Side-chain swaps in a nanobody against FlgA

The target is FlgA, the flagellar basal body P-ring formation chaperone of Enterobacter.

Target sequence: MTQVDDVVGMTVKRRIRDRQPITKHQLDMPLLVERGQRVMMVAVQNGVEARTVGEAMKKGRKGETIKVKNQSSGKVVTAVVTERGVVQTVNDSTL

Starting nanobody, numbered sequentially rather than by an antibody scheme: QVQLVESGGGLVQPGGSLRLSCAASRSISDIEWMGWYRQAPGKERESVASHLSGGSPDYADSVKGRFTISRDNAKNTVYLQMNSLKPEDTAVYYCTTWPKSPLTRSWGQGTQVTVSS

Predicted structure:
């Protein structure tokens, strides 16, 4: 079973649950963002994609939700780690 | 839209090196984020390296210390230097960019890397 990518919503440290394939387990997902890392923030609203630079406020594995500080506005928003160095903002959080 | 063309793949022995190139159809000084992905047969595509302008490059643990992402703005080219290659590095390698707004994300067609005796 391939290590897979779309696990969200788990806060785990030492879980060893995911030899079963019903959900991907976050502990085995790759670390894609480091704390303090300059990341691409992506927001999609009404089919429109906007992008800006932010700073990750904690490390994150694929699918984890972390806080990211928008470099331009200084606002801290919640975003999901989607790719190496990339997060997508949640809901209508503005960049 | 930025068009991307990868080259530099090929067959190489374990322990060898290759340098992949990704030529862009526009000035890459407009590229905010660049990345290299790979996909082996029967596996999901995985991120190998990425770089956001103004920050440090980031690498998958499996390639850290062996691969280096870089760019040459004068040649409009993004590179992936791959050293100490292993059979598990065998895959099609793709480059991808997010240029500065409002240009959209682009992907290359891929270049095959095969590491075998």
């Amino acid at each position: 079973m391939t290590q897979v990518d779309d696990v969200v919503g788990m806060t785990v440290k030492r879980r060893i649950r995911d030899r079963q394939p019903i959900t991907k387990h976050q502990l085995d997902m790759p670390l894609l963002v480091e704390r303090g890392q300059r990341v691409m923030m992506v927001a999609v609203q009404n089919g429109v994609e906007a992008r800006t630079v932010g700073e990750a406020m904690k490390k994150g594995r694929k699918g984890e939700t972390i806080k990211v500080k928008n470099q331009s506005s200084g606002k801290v928003v919640t975003a999901v780690v989607t790719e190496r160095g990339v997060v997508q903002t949640v809901n209508d959080s503005t960049l | 839209q930025v068009q991307l063309v990868e080259s530099g793949g090929g067959l190489v022995q374990p322990g060898g090196s290759l340098r992949l190139s990704c030529a862009a159809s526009r000035s890459i000084s407009d590229i905010e984020w660049m990345g290299w992905y790979r996909q082996a047969p029967g596996k999901e595509r995985e991120s190998v390296a990425s770089h956001l302008s103004g920050g440090s490059p980031d690498y998958a643990d499996s390639v850290k210390g062996r691969f280096t992402i870089s760019r040459d703005n004068a040649k409009n080219t993004v590179y992936l230097q791959m050293n100490s290659l292993k059979p598990e590095d065998t895959a099609v390698y793709y480059c991808t960019t997010w240029p500065k707004s409002p240009l959209t994300r682009s992907w290359g067609q891929g270049t095959q890397v095969t590491v075998s005796s």

All structures and binding effects described here are computed, not measured.

The first design is Ser53→Asp + Trp98→Ser. The binder's Ser53 backbone hydrogen-bonds to target Arg38, while Trp98 rests against target Met40, Val42, Arg51 and Val86. Here the swaps sharply lower predicted binding. No reliable complex emerges; stripping a large ring from a mostly nonpolar patch is one plausible cause.

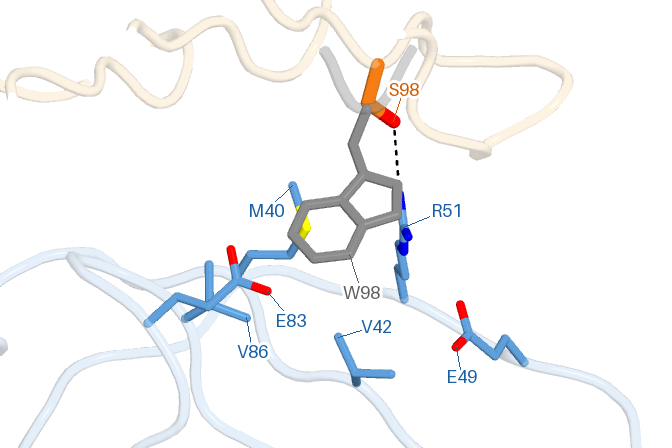
Trp98→Ser near target Met40, Val42, Arg51 and Val86, with the old side chain gray, the new orange and the target blue. Throughout, dashed lines are the polar contacts of just the one model drawn; the text follows the consensus of the predictions, so the two can differ.

Asp58→Leu + Leu103→Val replaces an aspartate bonded to target Gln37 and Arg84, and a leucine whose backbone bonds to target Arg51. The prediction is an improvement, and this design becomes the template for further swaps. Leu58 lies against target Glu34, Gln37 and Arg84, while Val103 has no steady partner. New links may repay the lost Arg84 salt bridge: binder Trp33, Ser56 and Lys64 reach the target's Arg84 backbone, Gln37 and Glu34, respectively.

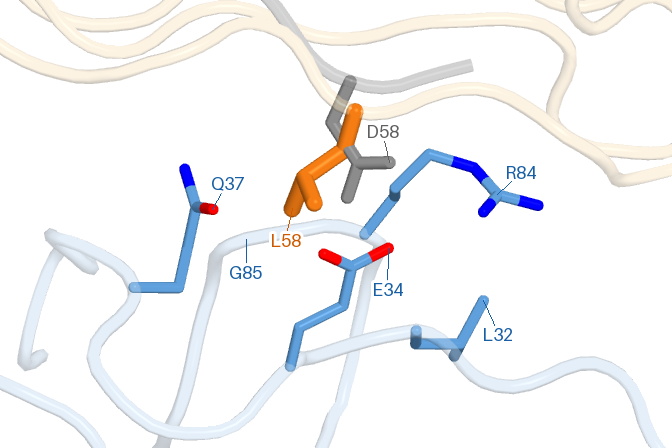
Asp58→Leu beside target Glu34, Gln37 and Arg84.

In Ser50→Gln + Gly55→Leu + Trp98→Leu, the outgoing serine bonds to the target's Arg84 backbone, the glycine grazes Arg38, and the tryptophan covers Met40, Arg51 and Val86. The variant looks like a far worse binder than the template in the prediction. Its placement is uncertain, so crowding and loss of the ring are only candidate causes.

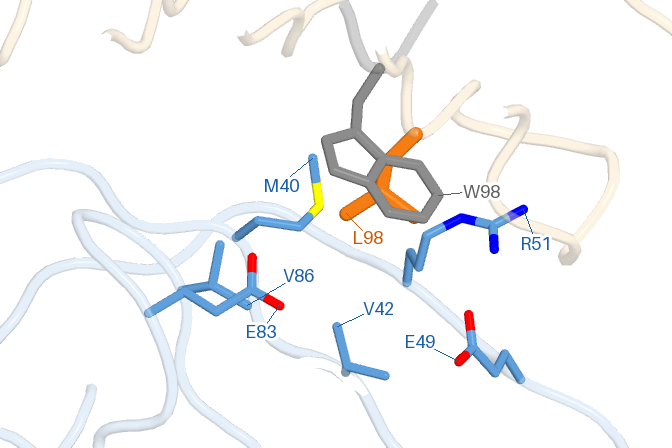
Trp98→Leu beside target Met40, Arg51 and Val86.

Leu58→Asp + Pro99→Glu alters the leucine against target Glu34, Gln37 and Arg84, and a proline whose backbone bonds to Arg51. Predicted recognition is far poorer than in the template, with no dependable binding geometry. Since the starting nanobody accommodates Asp58, suspicion leans toward Glu99.

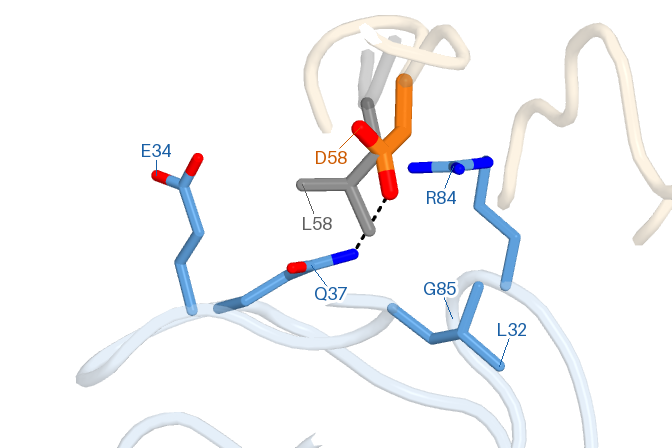
Leu58→Asp near target Glu34, Gln37 and Arg84.

Ser56→Asn + Leu58→Ser changes that same leucine and a serine whose backbone bonds to target Gln37. The nanobody is predicted to bind better, and both swaps enter the template. Asn56 makes no lasting contact, but Ser58 touches and hydrogen-bonds to target Arg84. A small neutral hydroxyl may suit a site flanked by both charges.

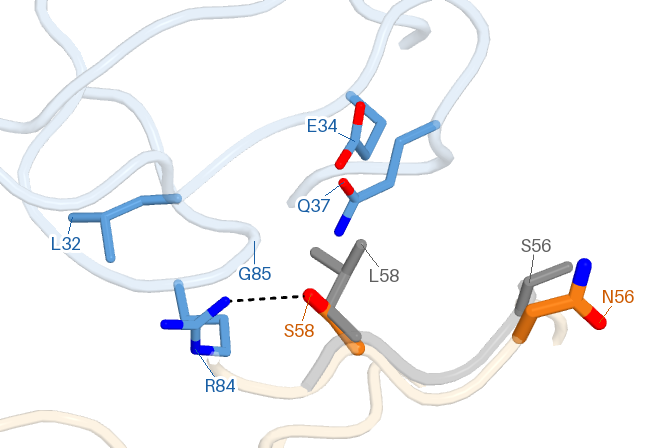
Leu58→Ser + Ser56→Asn near target Glu34, Gln37 and Arg84.

Leu52→Gln + Arg105→Asp replaces a leucine lying across target Arg38, Val39 and Met40, and an arginine salt-bridged to target Glu83. With these in place, modelled engagement is far worse than the template's. The complex is unresolved, but reduced nonpolar contact and an acid facing Glu83 could both hurt.

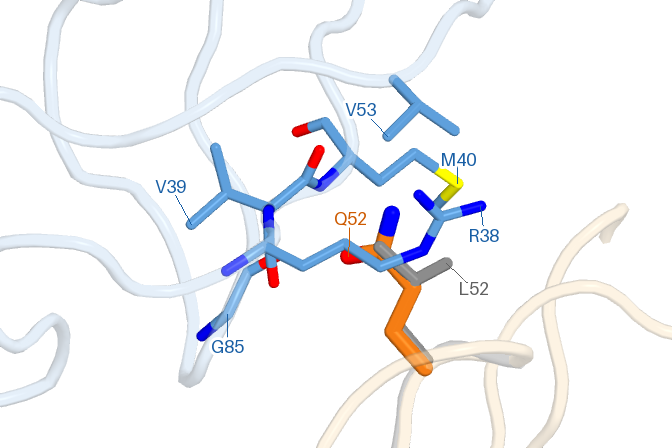
Leu52→Gln, overlaid on the template's pose, near target Arg38, Val39 and Met40.

Ser58→Lys + Arg105→Asp pairs the same charge reversal with replacement of the serine bonded to target Arg84. Here predicted binding falls steeply, and no trustworthy pose results. Each swap may set like charges together, at target Arg84 and Glu83 respectively.

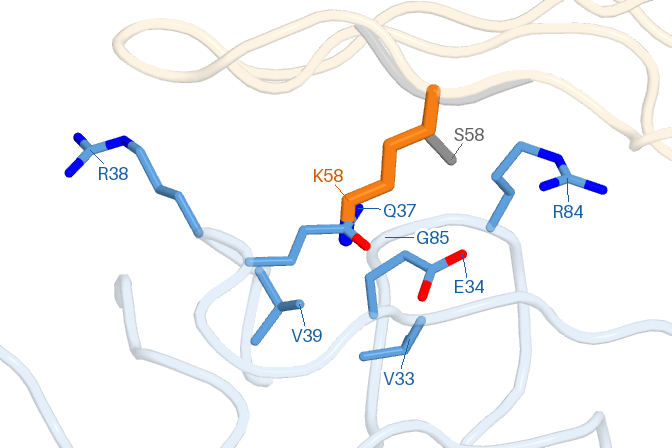
Ser58→Lys, overlaid on the template's pose, near target Gln37 and Arg84.

Pro99→Trp + Lys100→Arg + Val103→Phe centers on target Arg51, which the lysine brushes and the proline and valine backbones bond to in this template. The computed verdict is an improvement, and all three swaps carry forward. Phe103 spreads over target Met40, Val42, Glu49 and Arg51, while Trp99 has no stable contact. Arg100 leans on Arg51 despite their like charges, and binder Glu32 gains a salt bridge to it. The ring and bridge plausibly help, though no swap is isolated.

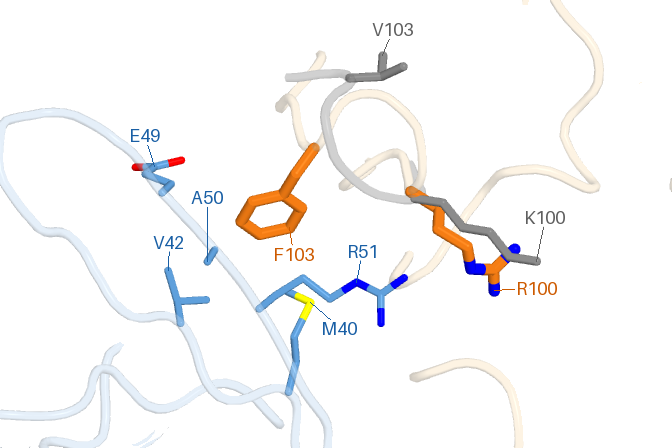
Val103→Phe + Lys100→Arg beside target Met40, Val42, Glu49 and Arg51.

Glu32→His + Phe103→Asn exchanges that bridging acid and broad ring. In the prediction, the variant looks like a much worse binder than the template. Both new residues touch target Arg51, Asn103 with a hydrogen bond, but this apparently cannot replace the salt bridge and the ring's cover of Met40 and Val42.

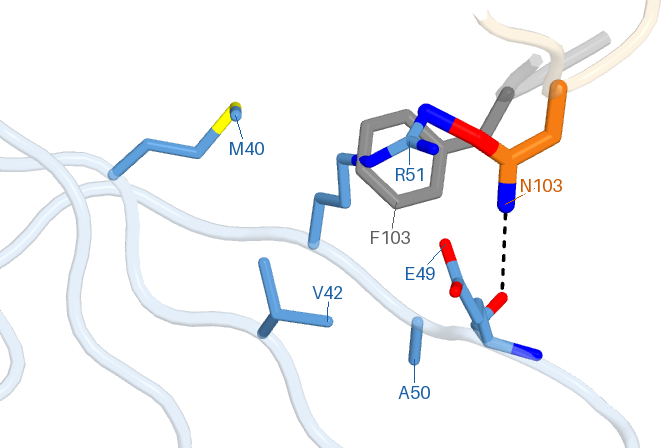
Phe103→Asn near target Met40, Val42 and Arg51.

Glu32→Pro + Arg100→Asn + Phe103→Leu changes three residues that touch target Arg51. Modelled recognition is far poorer than in the template. Asn100 hydrogen-bonds to Arg51, but Pro32 cannot form a salt bridge and Leu103 misses target Met40. Those losses seem to outweigh any relief of charge repulsion.

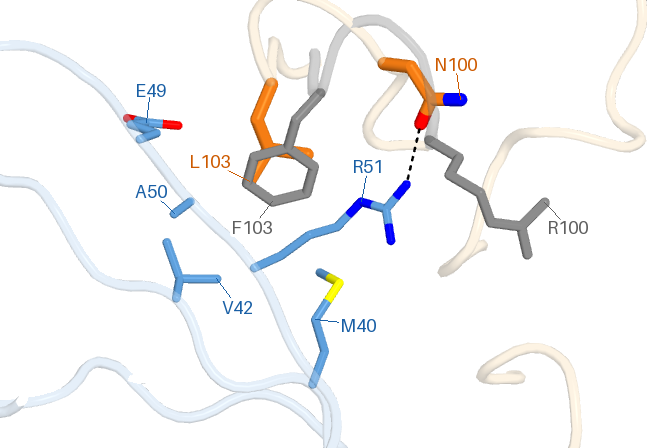
Phe103→Leu + Arg100→Asn near target Met40, Val42 and Arg51.

Glu32→Tyr + Leu52→Trp + Arg100→Leu replaces two partners of target Arg51 and the leucine over target Arg38, Val39 and Met40. The nanobody is expected to bind far worse. It cannot be placed reliably; added bulk and the missing acid are possible reasons.

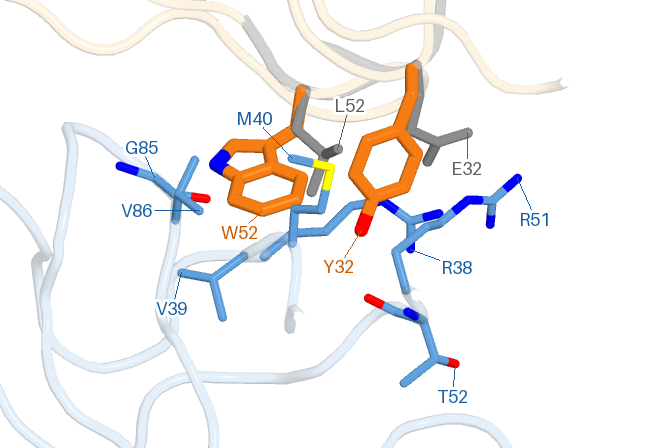
Glu32→Tyr + Leu52→Trp, overlaid on the template's pose, near target Arg38, Met40 and Arg51.

Next comes Trp33→Tyr + Ser53→Glu + Gly55→Leu. The tryptophan meets the target's Met40, Val86 and Arg84 backbone; the serine backbone bonds to Arg38, which the glycine skims. With these swaps, predicted engagement is far worse than the template's. Tyr33 preserves the ring's contacts and Leu55 reaches target Arg38, but Glu53 and Leu52 lose hold of that arginine, suggesting a disturbed binder loop.

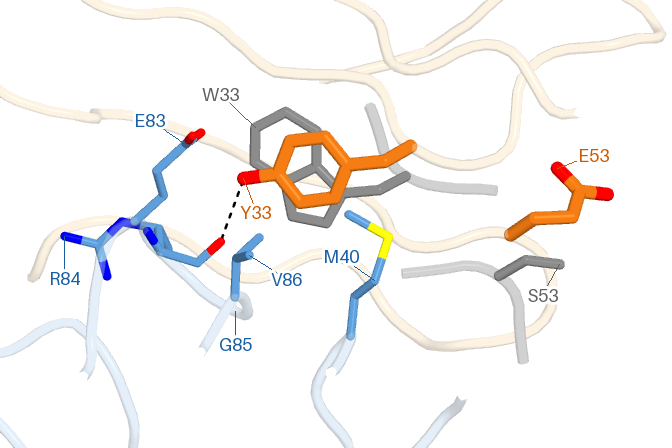
Trp33→Tyr + Ser53→Glu, with target Met40, Arg84 and Val86.

Ser50→His + Tyr59→Phe alters two hydrogen-bond partners of target Arg84. Here the swaps lower predicted binding. The nanobody shifts, His50 presses against target Arg84 and Gly85, and Phe59 scarcely reaches Arg84. Both bonds vanish; because Tyr59 bonds through its backbone, the shift may matter more than its missing hydroxyl.

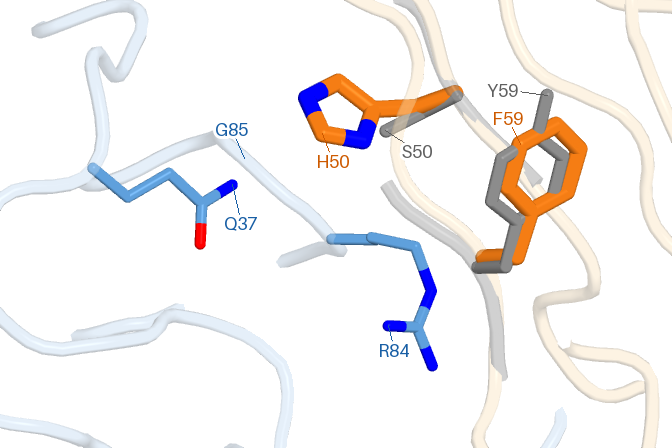
Ser50→His + Tyr59→Phe near target Arg84 and Gly85, with the template overlaid on the new pose.

Ser58→Thr + Arg100→Met changes the serine bonded to target Arg84 and the arginine against target Arg51. The prediction is a large setback. No credible complex forms, so contacts cannot explain why such modest swaps cost so much.

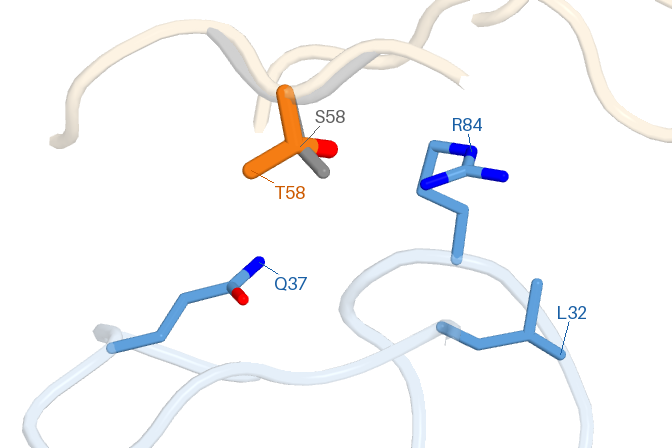
Ser58→Thr, overlaid on the template's pose, near target Leu32, Gln37 and Arg84.

Leu52→Phe + Tyr59→Ser replaces the leucine across target Arg38, Val39 and Met40, and the tyrosine bonded to target Arg84. As modelled, the variant looks neither better nor worse than the template, which is retained. Phe52 trades target Arg38 for Val53, and binder Ser53 loses its Arg38 bond. Ser59 keeps the backbone bond to Arg84, which evidently needs no ring.

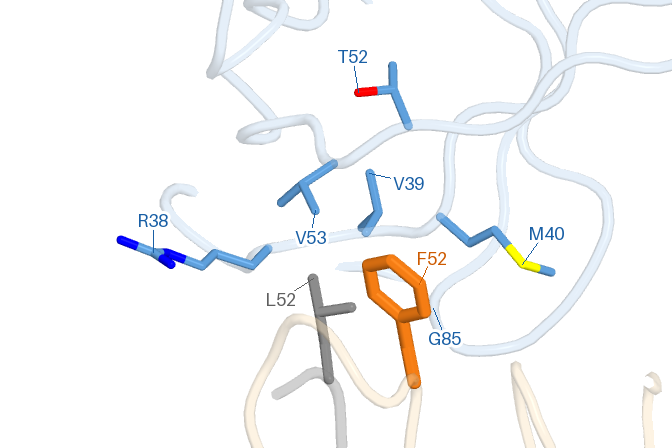
Leu52→Phe beside target Arg38, Val39, Met40 and Val53.

Glu32→Ser + Phe103→Tyr changes the acid paired with target Arg51 and the ring over target Met40 and Val42. Computed recognition is much poorer than in the template, without a settled pose. Losing the salt bridge, burying a hydroxyl, or both could be responsible.

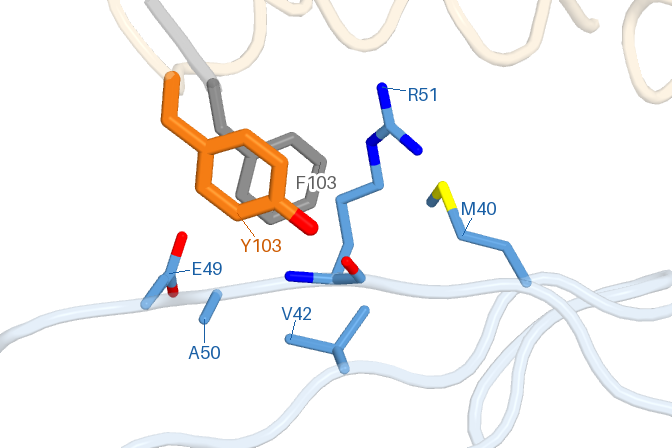
Phe103→Tyr, overlaid on the template's pose, near target Met40, Val42 and Glu49.

Ser53→Arg + Ser58→Arg + Phe103→Leu replaces the serines bonded to target Arg38 and Arg84, along with the ring over Met40. The nanobody is predicted to bind far worse. Its position is unclear, but the new arginines would probably face the target's own, and leucine offers less surface than phenylalanine.

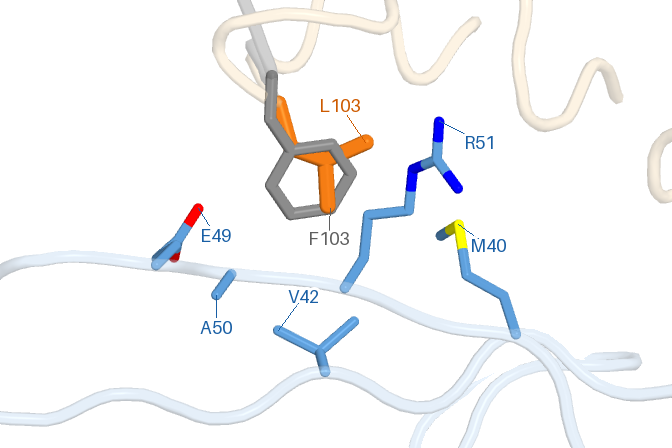
Phe103→Leu, overlaid on the template's pose, near target Met40, Val42 and Arg51.

The best design carries Ser56→Asn + Asp58→Ser + Pro99→Trp + Lys100→Arg + Leu103→Phe. Its interface is confidently modelled, and it is predicted to bind far better than the start.

Final sequence: QVQLVESGGGLVQPGGSLRLSCAASRSISDIEWMGWYRQAPGKERESVASHLSGGNPSYADSVKGRFTISRDNAKNTVYLQMNSLKPEDTAVYYCTTWWRSPFTRSWGQGTQVTVSS

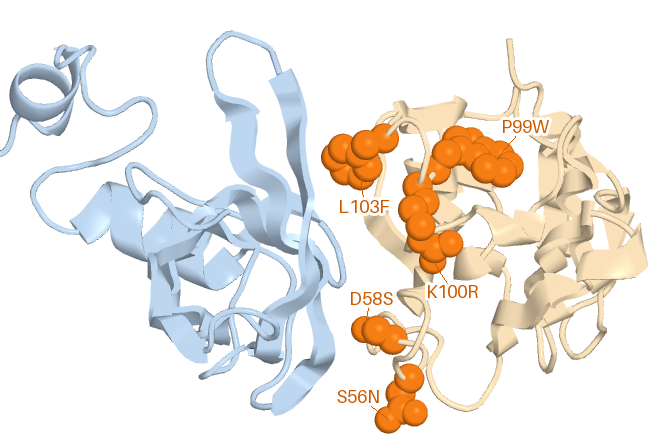
The final complex, with the target pale blue, the binder pale orange and side chains differing from the start as orange spheres.

The predictions favor a binder that surrounds target Met40 with nonpolar side chains: Trp33, Leu52, Trp98 and Phe103, the last also covering target Val42. Phenylalanine appears acceptable at position 52. Around this core they favor complementary charges, with binder Glu32, Lys64 and Arg105 facing target Arg51, Glu34 and Glu83. Target Arg84 appears to suit small hydrogen-bonding partners, the binder's serines at 47, 50 and 58, together with the backbone at 59.

The predictions disfavor designs that shrink Trp98, give up Glu32 along with Phe103, make position 105 acidic, or put charged or larger residues at 50, 53 or 58 in place of serine. Because the swaps come in groups, these cautions apply most firmly to the combinations tried.